# Mutating a minibinder against 6-carboxytetrahydropterin synthase

The target is 6-carboxytetrahydropterin synthase from Algoriphagus, possibly just one domain of it. The binding site spans strands, loops and short stretches of helix, and the binder is an 80-residue miniprotein. Every structure and binding effect here is computed, not measured.

Target sequence: MISLTKKIEFEAAHRLSNYQGSCSEIHGHTYKLAATVGGMIDPDTDMILDFKTLKSILQLSVLDPLDHALILKENPENRRIFSAYTGKITWMQSEPTSERMIEWMAKKITALLPSTIELIELHLHETSGSFTTWKNIRG

Starting binder: GYFKVFNRRIRGESYAVIVTGRRNRDGTYDAKFYFFHQFRDGRVEPVPIPAHVLARLGRPIASRARIKRLSREALEEALQ

This is the structural model for those sequences.
């Protein structure tokens, strides 16, 4: 099976509300995402998907909402703490753990992919030593 | 654009600083600073810019004023 992978990175910060210790602290990361898609080779173009198009999809689905953003669970506590913050905030319905962020990304990417193209896998690095993997097993 | 989070410990207390801003063509920054006191029980509270940071950033900048121009080095040093 032939697939395409595009890597992007972005700067973002998050905190996990209602936790104790370092988990509740505000942390900034350089996130690195590798997105893998697949589909049939189009006989007219000899491509599965133009890399320029894949880049645009990742820009709209991931970079536009998350780059330079403070990523927070939507709740009254976070709304109060950050009420004076004027930078970009992206609100999630869950705590922005690596697991929930990668799920969020998969949903946003899939919504913008052409119907003939499948999101196969995501790798999300929060640090250089660890990563979270999302795999499409229901595809 | 510029976006960075710094974590500092001052006399046993944890603080986070979010810095946002635009990089100017001459390499200086128009930056805003957002300071937070982080408690061990998980509470986080916004706090004013500390006086020593204001002093290192230069005089016309009020505690919550946008910093119009700084070199990268001066910005990073002020947060140490």
């Amino acid at each position: 099976m032939i697939s395409l992978t595009k890597k992007i990175e972005f700067e973002a910060a998050h905190r996990l509300s209602n936790y104790q210790g370092s988990c509740s602290e505000i942390h900034g990361h350089t996130y690195k995402l590798a997105a893998t898609v697949g589909g049939m080779i189009d006989p007219d173009t000899d491509m599965i998907l133009d890399f320029k198009t894949l880049k645009s999809i990742l820009q709209l689905s991931v970079l536009d909402p998350l780059d330079h953003a403070l990523i927070l669970k939507e709740n009254p506590e976070n709304r109060r703490i950050f009420s004076a913050y004027t930078g970009k905030i992206t609100w999630m319905q869950s705590e922005p753990t690596s697991e929930r962020m990668i799920e969020w990304m998969a949903k946003k990417i899939t919504a913008l992919l052409p119907s003939t193209i499948e999101l196969i896998e995501l790798h999300l690095h929060e640090t250089s030593g660890s990563f979270t993997t999302w795999k499409n097993i229901r595809g | 654009g510029y976006f960075k989070v710094f974590n500092r410990r001052i006399r046993g207390e944890s603080y986070a600083v979010i810095v946002t801003g635009r990089r100017n063509r001459d390499g200086t920054y128009d930056a805003k600073f957002y300071f937070f006191h982080q408690f061990r029980d998980g509470r986080v509270e916004p706090v004013p810019i500390p006086a020593h940071v204001l002093a290192r950033l230069g005089r016309p900048i009020a505690s919550r004023a946008r910093i119009k121009r700084l070199s990268r080095e001066a910005l990073e040093e002020a947060l140490q």

Each variant is compared with the parent sequence, the best design up to that point. Mutations are always in the binder.

## Phenylalanine in place of Tyr34, aspartate in place of Pro46

Q: Tyr34 packs against the target's Tyr85 and hydrogen-bonds to Thr86, while Pro46 rests on its Ile81. Do these mutations compromise recognition?

A: No, predicted recognition is about the same. Phe34 keeps the packing but loses the hydrogen bond, and Asp46 only grazes the target's Ile81 and Ala84. Neither the hydroxyl nor the proline seems essential.

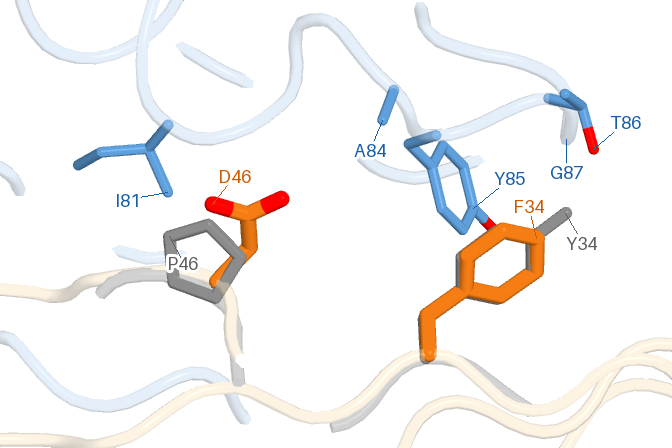
Phe34 and Asp46 near the target's Ile81, Tyr85 and Thr86, with old side chains gray, new ones orange and target residues blue. Each close-up shows one of several predicted models, with close polar atoms joined by dashes; a bond that most other predictions lack is treated as absent in the text.

## Arginine in place of Gly1, lysine in place of Phe36

Q: Gly1 makes a backbone hydrogen bond to the target's His68, and Phe36 lies against its Ile26, Ile81 and Phe82. Would swapping both be an upgrade?

A: No, a large predicted downgrade. The variant cannot be placed reliably on the target. Burying a charged lysine among hydrophobic residues is a plausible cause, though Arg1 may contribute.

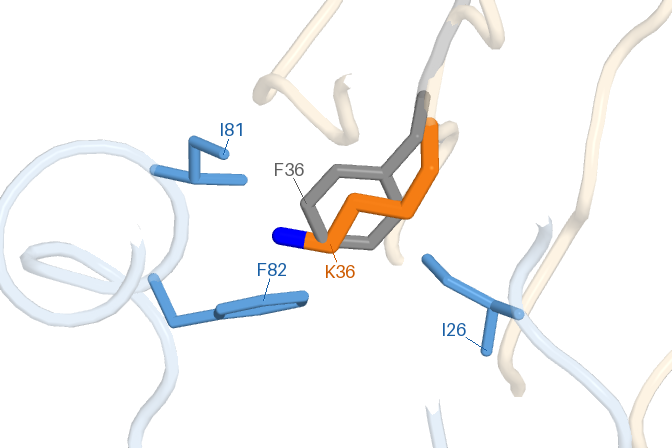
Lysine in place of Phe36, overlaid on the parent's pose beside the target's Ile26, Ile81 and Phe82.

## Histidine in place of Gln38

Q: Gln38 touches the target's Glu25 and hydrogen-bonds to the backbone of Ile26. Any binding penalty from histidine?

A: None predicted, and no bonus either. His38 keeps both interactions and adds packing on the target's Ile26, while nearby contacts come and go. Either polar side chain appears able to serve that backbone.

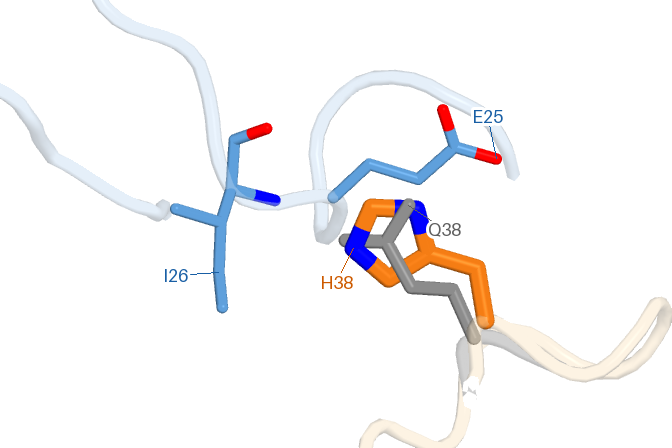
Histidine in place of Gln38, with the target's Glu25 and Ile26.

## Arginine in place of Leu54

Q: Leu54 sits in the binder's first helix, without lasting target contact. Where does the arginine variant land relative to the parent sequence?

A: On par in predicted binding. Arg54 also stays clear of the target, which probably explains why its charge is tolerated.

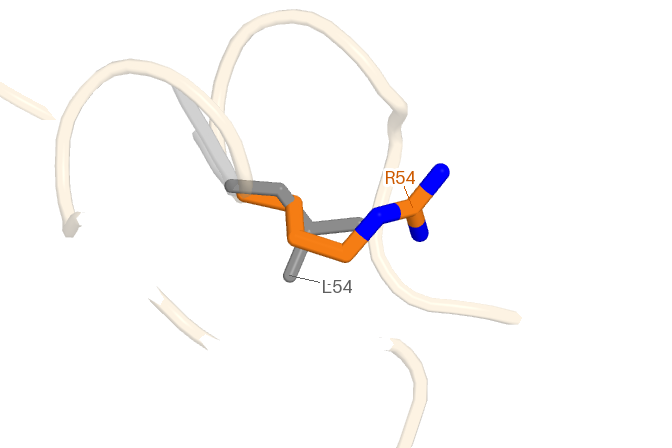
Arginine in place of Leu54, with no target residue close enough to draw.

## Alanine in place of Phe3, histidine in place of Ala16

Q: Phe3, on the first strand, nestles against the target's Glu11, Ala12, Ala13, His68 and Ala69. Ala16, on the second, touches its Ile26. Do these mutations compromise recognition?

A: Yes, severely in the prediction. Ala3 merely brushes the target's Glu11 and His68, while His16 presses on its Glu25 and Ile26. The binder's Asn7 and Ser14 lose their hydrogen bonds to the target. An emptied pocket and crowding at position 16 could both be responsible.

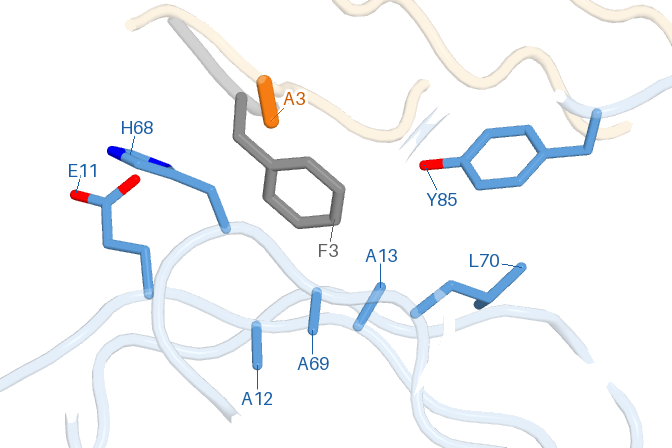
Alanine in place of Phe3, facing the target's Glu11, Ala12, Ala13, His68 and Ala69.

## Tyrosine in place of Phe3, methionine in place of Ala16

Q: Suppose Phe3, in its pocket by the target's Ala13 and His68, gains a hydroxyl, and Ala16, against the target's Ile26, becomes methionine. Is that an upgrade?

A: No, a steep predicted downgrade. Tyr3 touches the target's Glu11 and His68 and hydrogen-bonds to the Ala69 backbone, but no longer packs on the alanines. Met16 still meets the target's Ile26, yet the binder's Val5 and Asn7 lose hold of it. Extra bulk at either position may shift the strands.

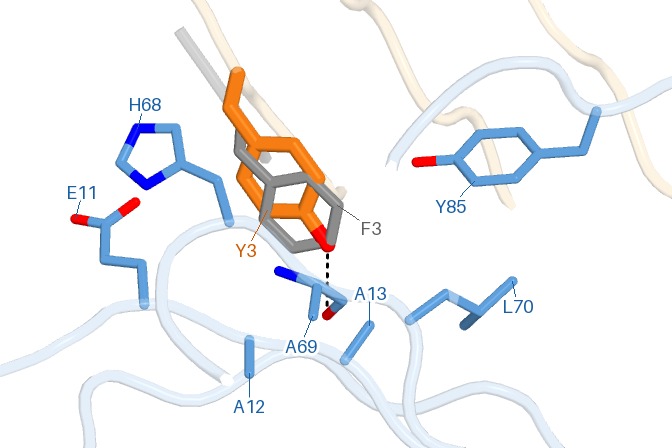
Tyrosine in place of Phe3, with the target's Glu11, Ala12, Ala13, His68 and Ala69.

## Tyrosine in place of Phe39

Q: Phe39, on the third strand, has no stable contact with the target. Any penalty from tyrosine?

A: Neither penalty nor bonus is predicted. Tyr39 makes no lasting contact either, so its hydroxyl presumably has little to help or hinder.

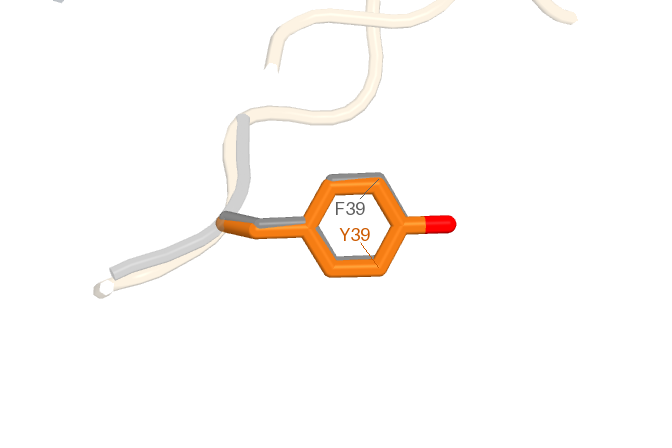
Tyrosine in place of Phe39, with no target residue nearby.

## Glutamate in place of Arg25, asparagine in place of His52

Q: The binder's Arg25, in a loop, and His52, in the first helix, both lie outside the interface. Where does this variant land?

A: Above the parent sequence in predicted binding, so both mutations carry forward. Neither new residue engages the target. Contacts do not explain the gain, and neither mutation can claim it alone.

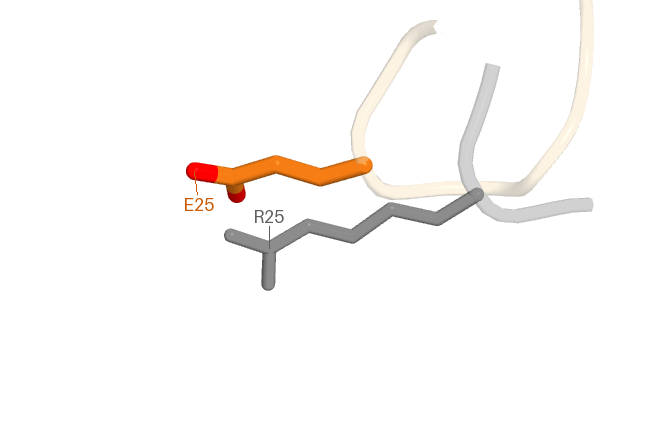
Glutamate in place of the binder's Arg25, with no target residue in range.

## Glutamate in place of Ala16, valine in place of Ile18

Q: In the new parent sequence, Ala16 only grazes the target's Ile26, while Ile18 packs against its Ile26, Leu70 and Tyr85. Do these mutations compromise recognition?

A: Yes, predicted recognition suffers. Glu16 packs on the target's Glu25 and Ile26, bringing negative charges together, and the shorter Val18 no longer reaches its Leu70. The binder's Asn7 and Ser14 again lose their hydrogen bonds. Repulsion, crowding and thinner packing are all candidates.

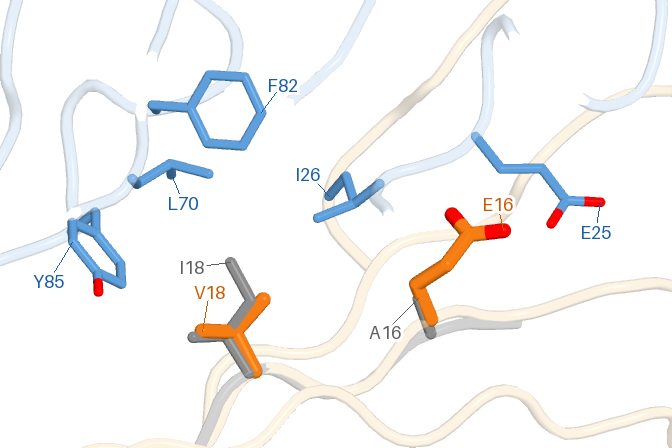
Glu16 and Val18 with the target's Glu25, Ile26, Leu70 and Tyr85.

## Asparagine in place of Phe3

Q: Phe3 lies between the target's Glu11–Ala13 strand and its His68 and Ala69. Would asparagine here, on its own, be an upgrade?

A: No, a predicted downgrade. Asn3 retains only the target's His68. This mutation isolates position 3, and suggests that a small polar group cannot replace the ring's broad nonpolar surface.

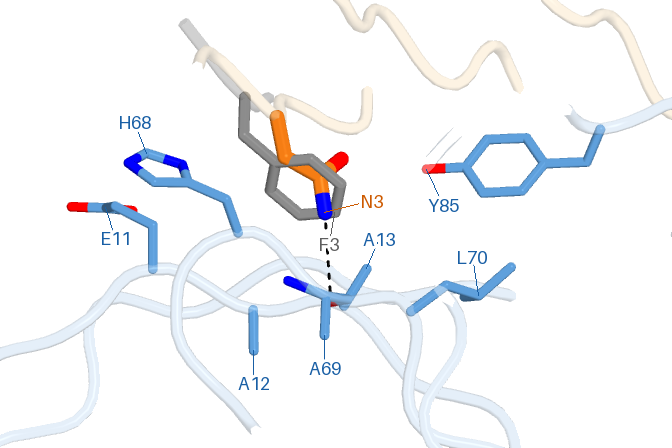
Asparagine in place of Phe3, near the target's Glu11, Ala12, Ala13, His68 and Ala69.

## Arginine in place of Tyr2

Q: Tyr2, on the first strand, just brushes the target's His68. Any penalty from arginine?

A: None predicted, nor any bonus. Arg2 is just as peripheral, though the binder's Val5 loses contact with the target's His27. Neighboring side chains on a strand point opposite ways, so position 2 probably faces away from the Phe3 pocket.

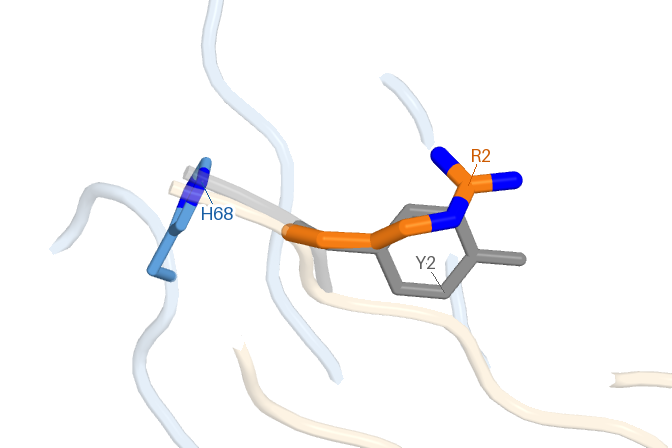
Arginine in place of Tyr2, beside the target's His68.

## Arginine in place of Lys32

Q: Lys32, on the third strand, now makes only glancing contact with the target's Thr86. Where does the arginine variant land?

A: Below the parent sequence in predicted binding. Yet Arg32 hydrogen-bonds to the target's Thr86, and the binder's Gly1 regains its backbone bond to the target's His68. The contacts do not account for the drop, a reminder that added hydrogen bonds need not help.

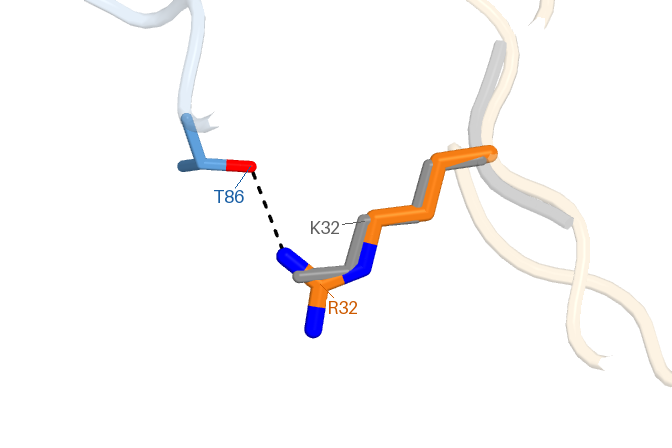
Arginine in place of Lys32, with the target's Thr86.

## Serine in place of Lys32

Q: Does shortening Lys32, which skims the target's Thr86, to serine compromise recognition?

A: Yes, the prediction is weaker. Ser32 loses touch with the target, although Gly1 again bonds to the target's His68. Arginine keeps the charge and also falls short, so charge alone cannot explain the apparent preference for lysine.

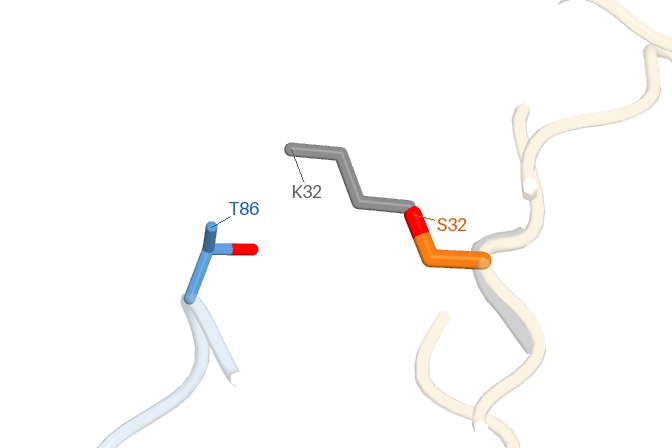
Serine in place of Lys32, with the target's Thr86.

## Glutamine in place of Gly1, isoleucine in place of Thr20

Q: Gly1 is in marginal contact with the target's His68, and Thr20 rests against its Tyr85. Would swapping both be an upgrade?

A: No, a predicted downgrade. Gln1 packs against the target's His68 and Ile20 stays on its Tyr85, while the binder's Val5 slips off the target's His27. That slip is tolerated in the Arg2 variant, so neither the cause nor the responsible mutation is clear.

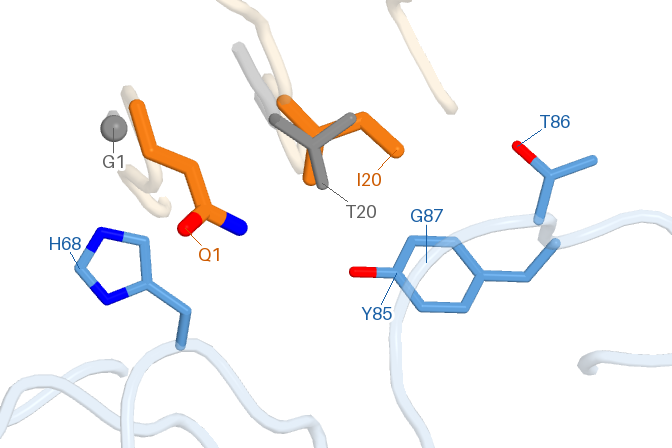
Gln1 and Ile20 with the target's His68, Tyr85 and Thr86.

## Aspartate in place of Gly1

Q: Gly1, at the binder's tip, hardly meets the target's His68. Any penalty from aspartate?

A: None; it's a predicted bonus, and Asp1 joins the parent sequence. It still only grazes the target's His68, while the binder's Tyr34 gains a hydrogen bond to the target's Thr86 backbone. That bond also appears in variants that fare worse, so it is a poor explanation. A carboxylate near histidine might be favorable, but no firm contact shows it.

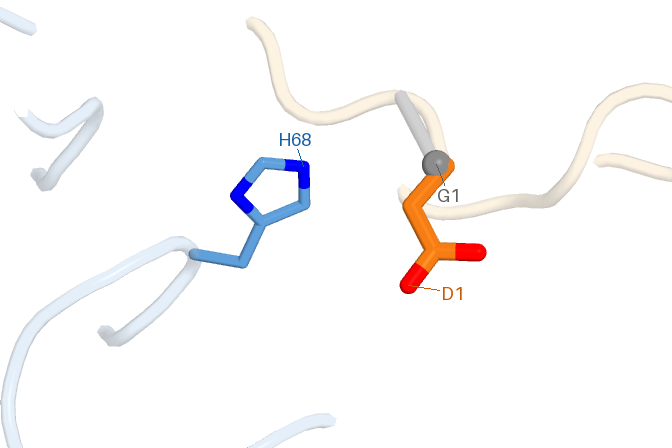
Aspartate in place of Gly1, near the target's His68.

## Isoleucine in place of Phe36

Q: Phe36 spans the target's Ile26, Ile81 and Phe82. Where does the isoleucine variant land?

A: Far below the parent sequence in predicted binding. Ile36 keeps the target's Ile26 and Phe82 but misses Ile81. The binder's Tyr34 gives up its bonds to the target's Thr86 and shifts toward Ile81, Phe82 and Ala84, while the binder's Thr20 leaves the target's Tyr85. Hydrophobicity alone seems insufficient: the ring's size and shape probably keep this region seated.

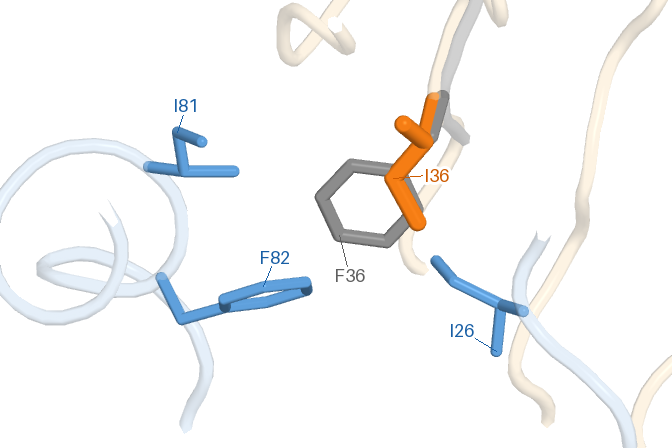
Isoleucine in place of Phe36, with the target's Ile26, Ile81 and Phe82.

## The final design

The best design has aspartate in place of Gly1, glutamate in place of Arg25 and asparagine in place of His52. It is predicted to bind far better than the start, with a confidently modelled interface, although none of these residues makes firm target contact.

Final binder: DYFKVFNRRIRGESYAVIVTGRRNEDGTYDAKFYFFHQFRDGRVEPVPIPANVLARLGRPIASRARIKRLSREALEEALQ

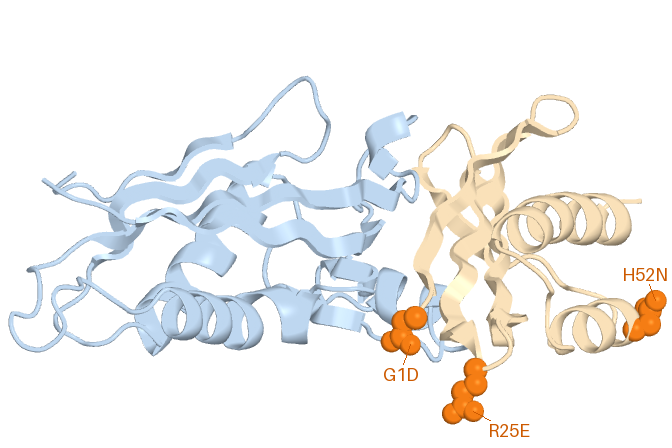
The final complex, with the target pale blue, the binder pale orange and side chains that differ from the start as orange spheres.

## What this target wants

The predictions favor phenylalanine at binder positions 3 and 36, one against the target's Ala13 and His68 region, the other across its Ile26, Ile81 and Phe82. The binder's Val5, Ala16 and Ile18 add nonpolar packing on the target's Ile26, and Thr20 and an aromatic ring at 34 cover its Tyr85.

Polar contacts complete the modelled interface. The binder's Asn7 and a glutamine or histidine at 38 bond to the target's Ile26 backbone, Ser14 bonds to the target's Glu25, and Glu45 forms a salt bridge with its Arg80. The predictions also prefer Asp1, Lys32 and the Glu25–Asn52 pair in the binder, for unclear reasons, and tolerate the changes tried at 2, 39, 46 and 54.

They argue against shrinking either key phenylalanine or making it polar. They also disfavor bulk or negative charge at position 16, though that evidence comes only from paired mutations.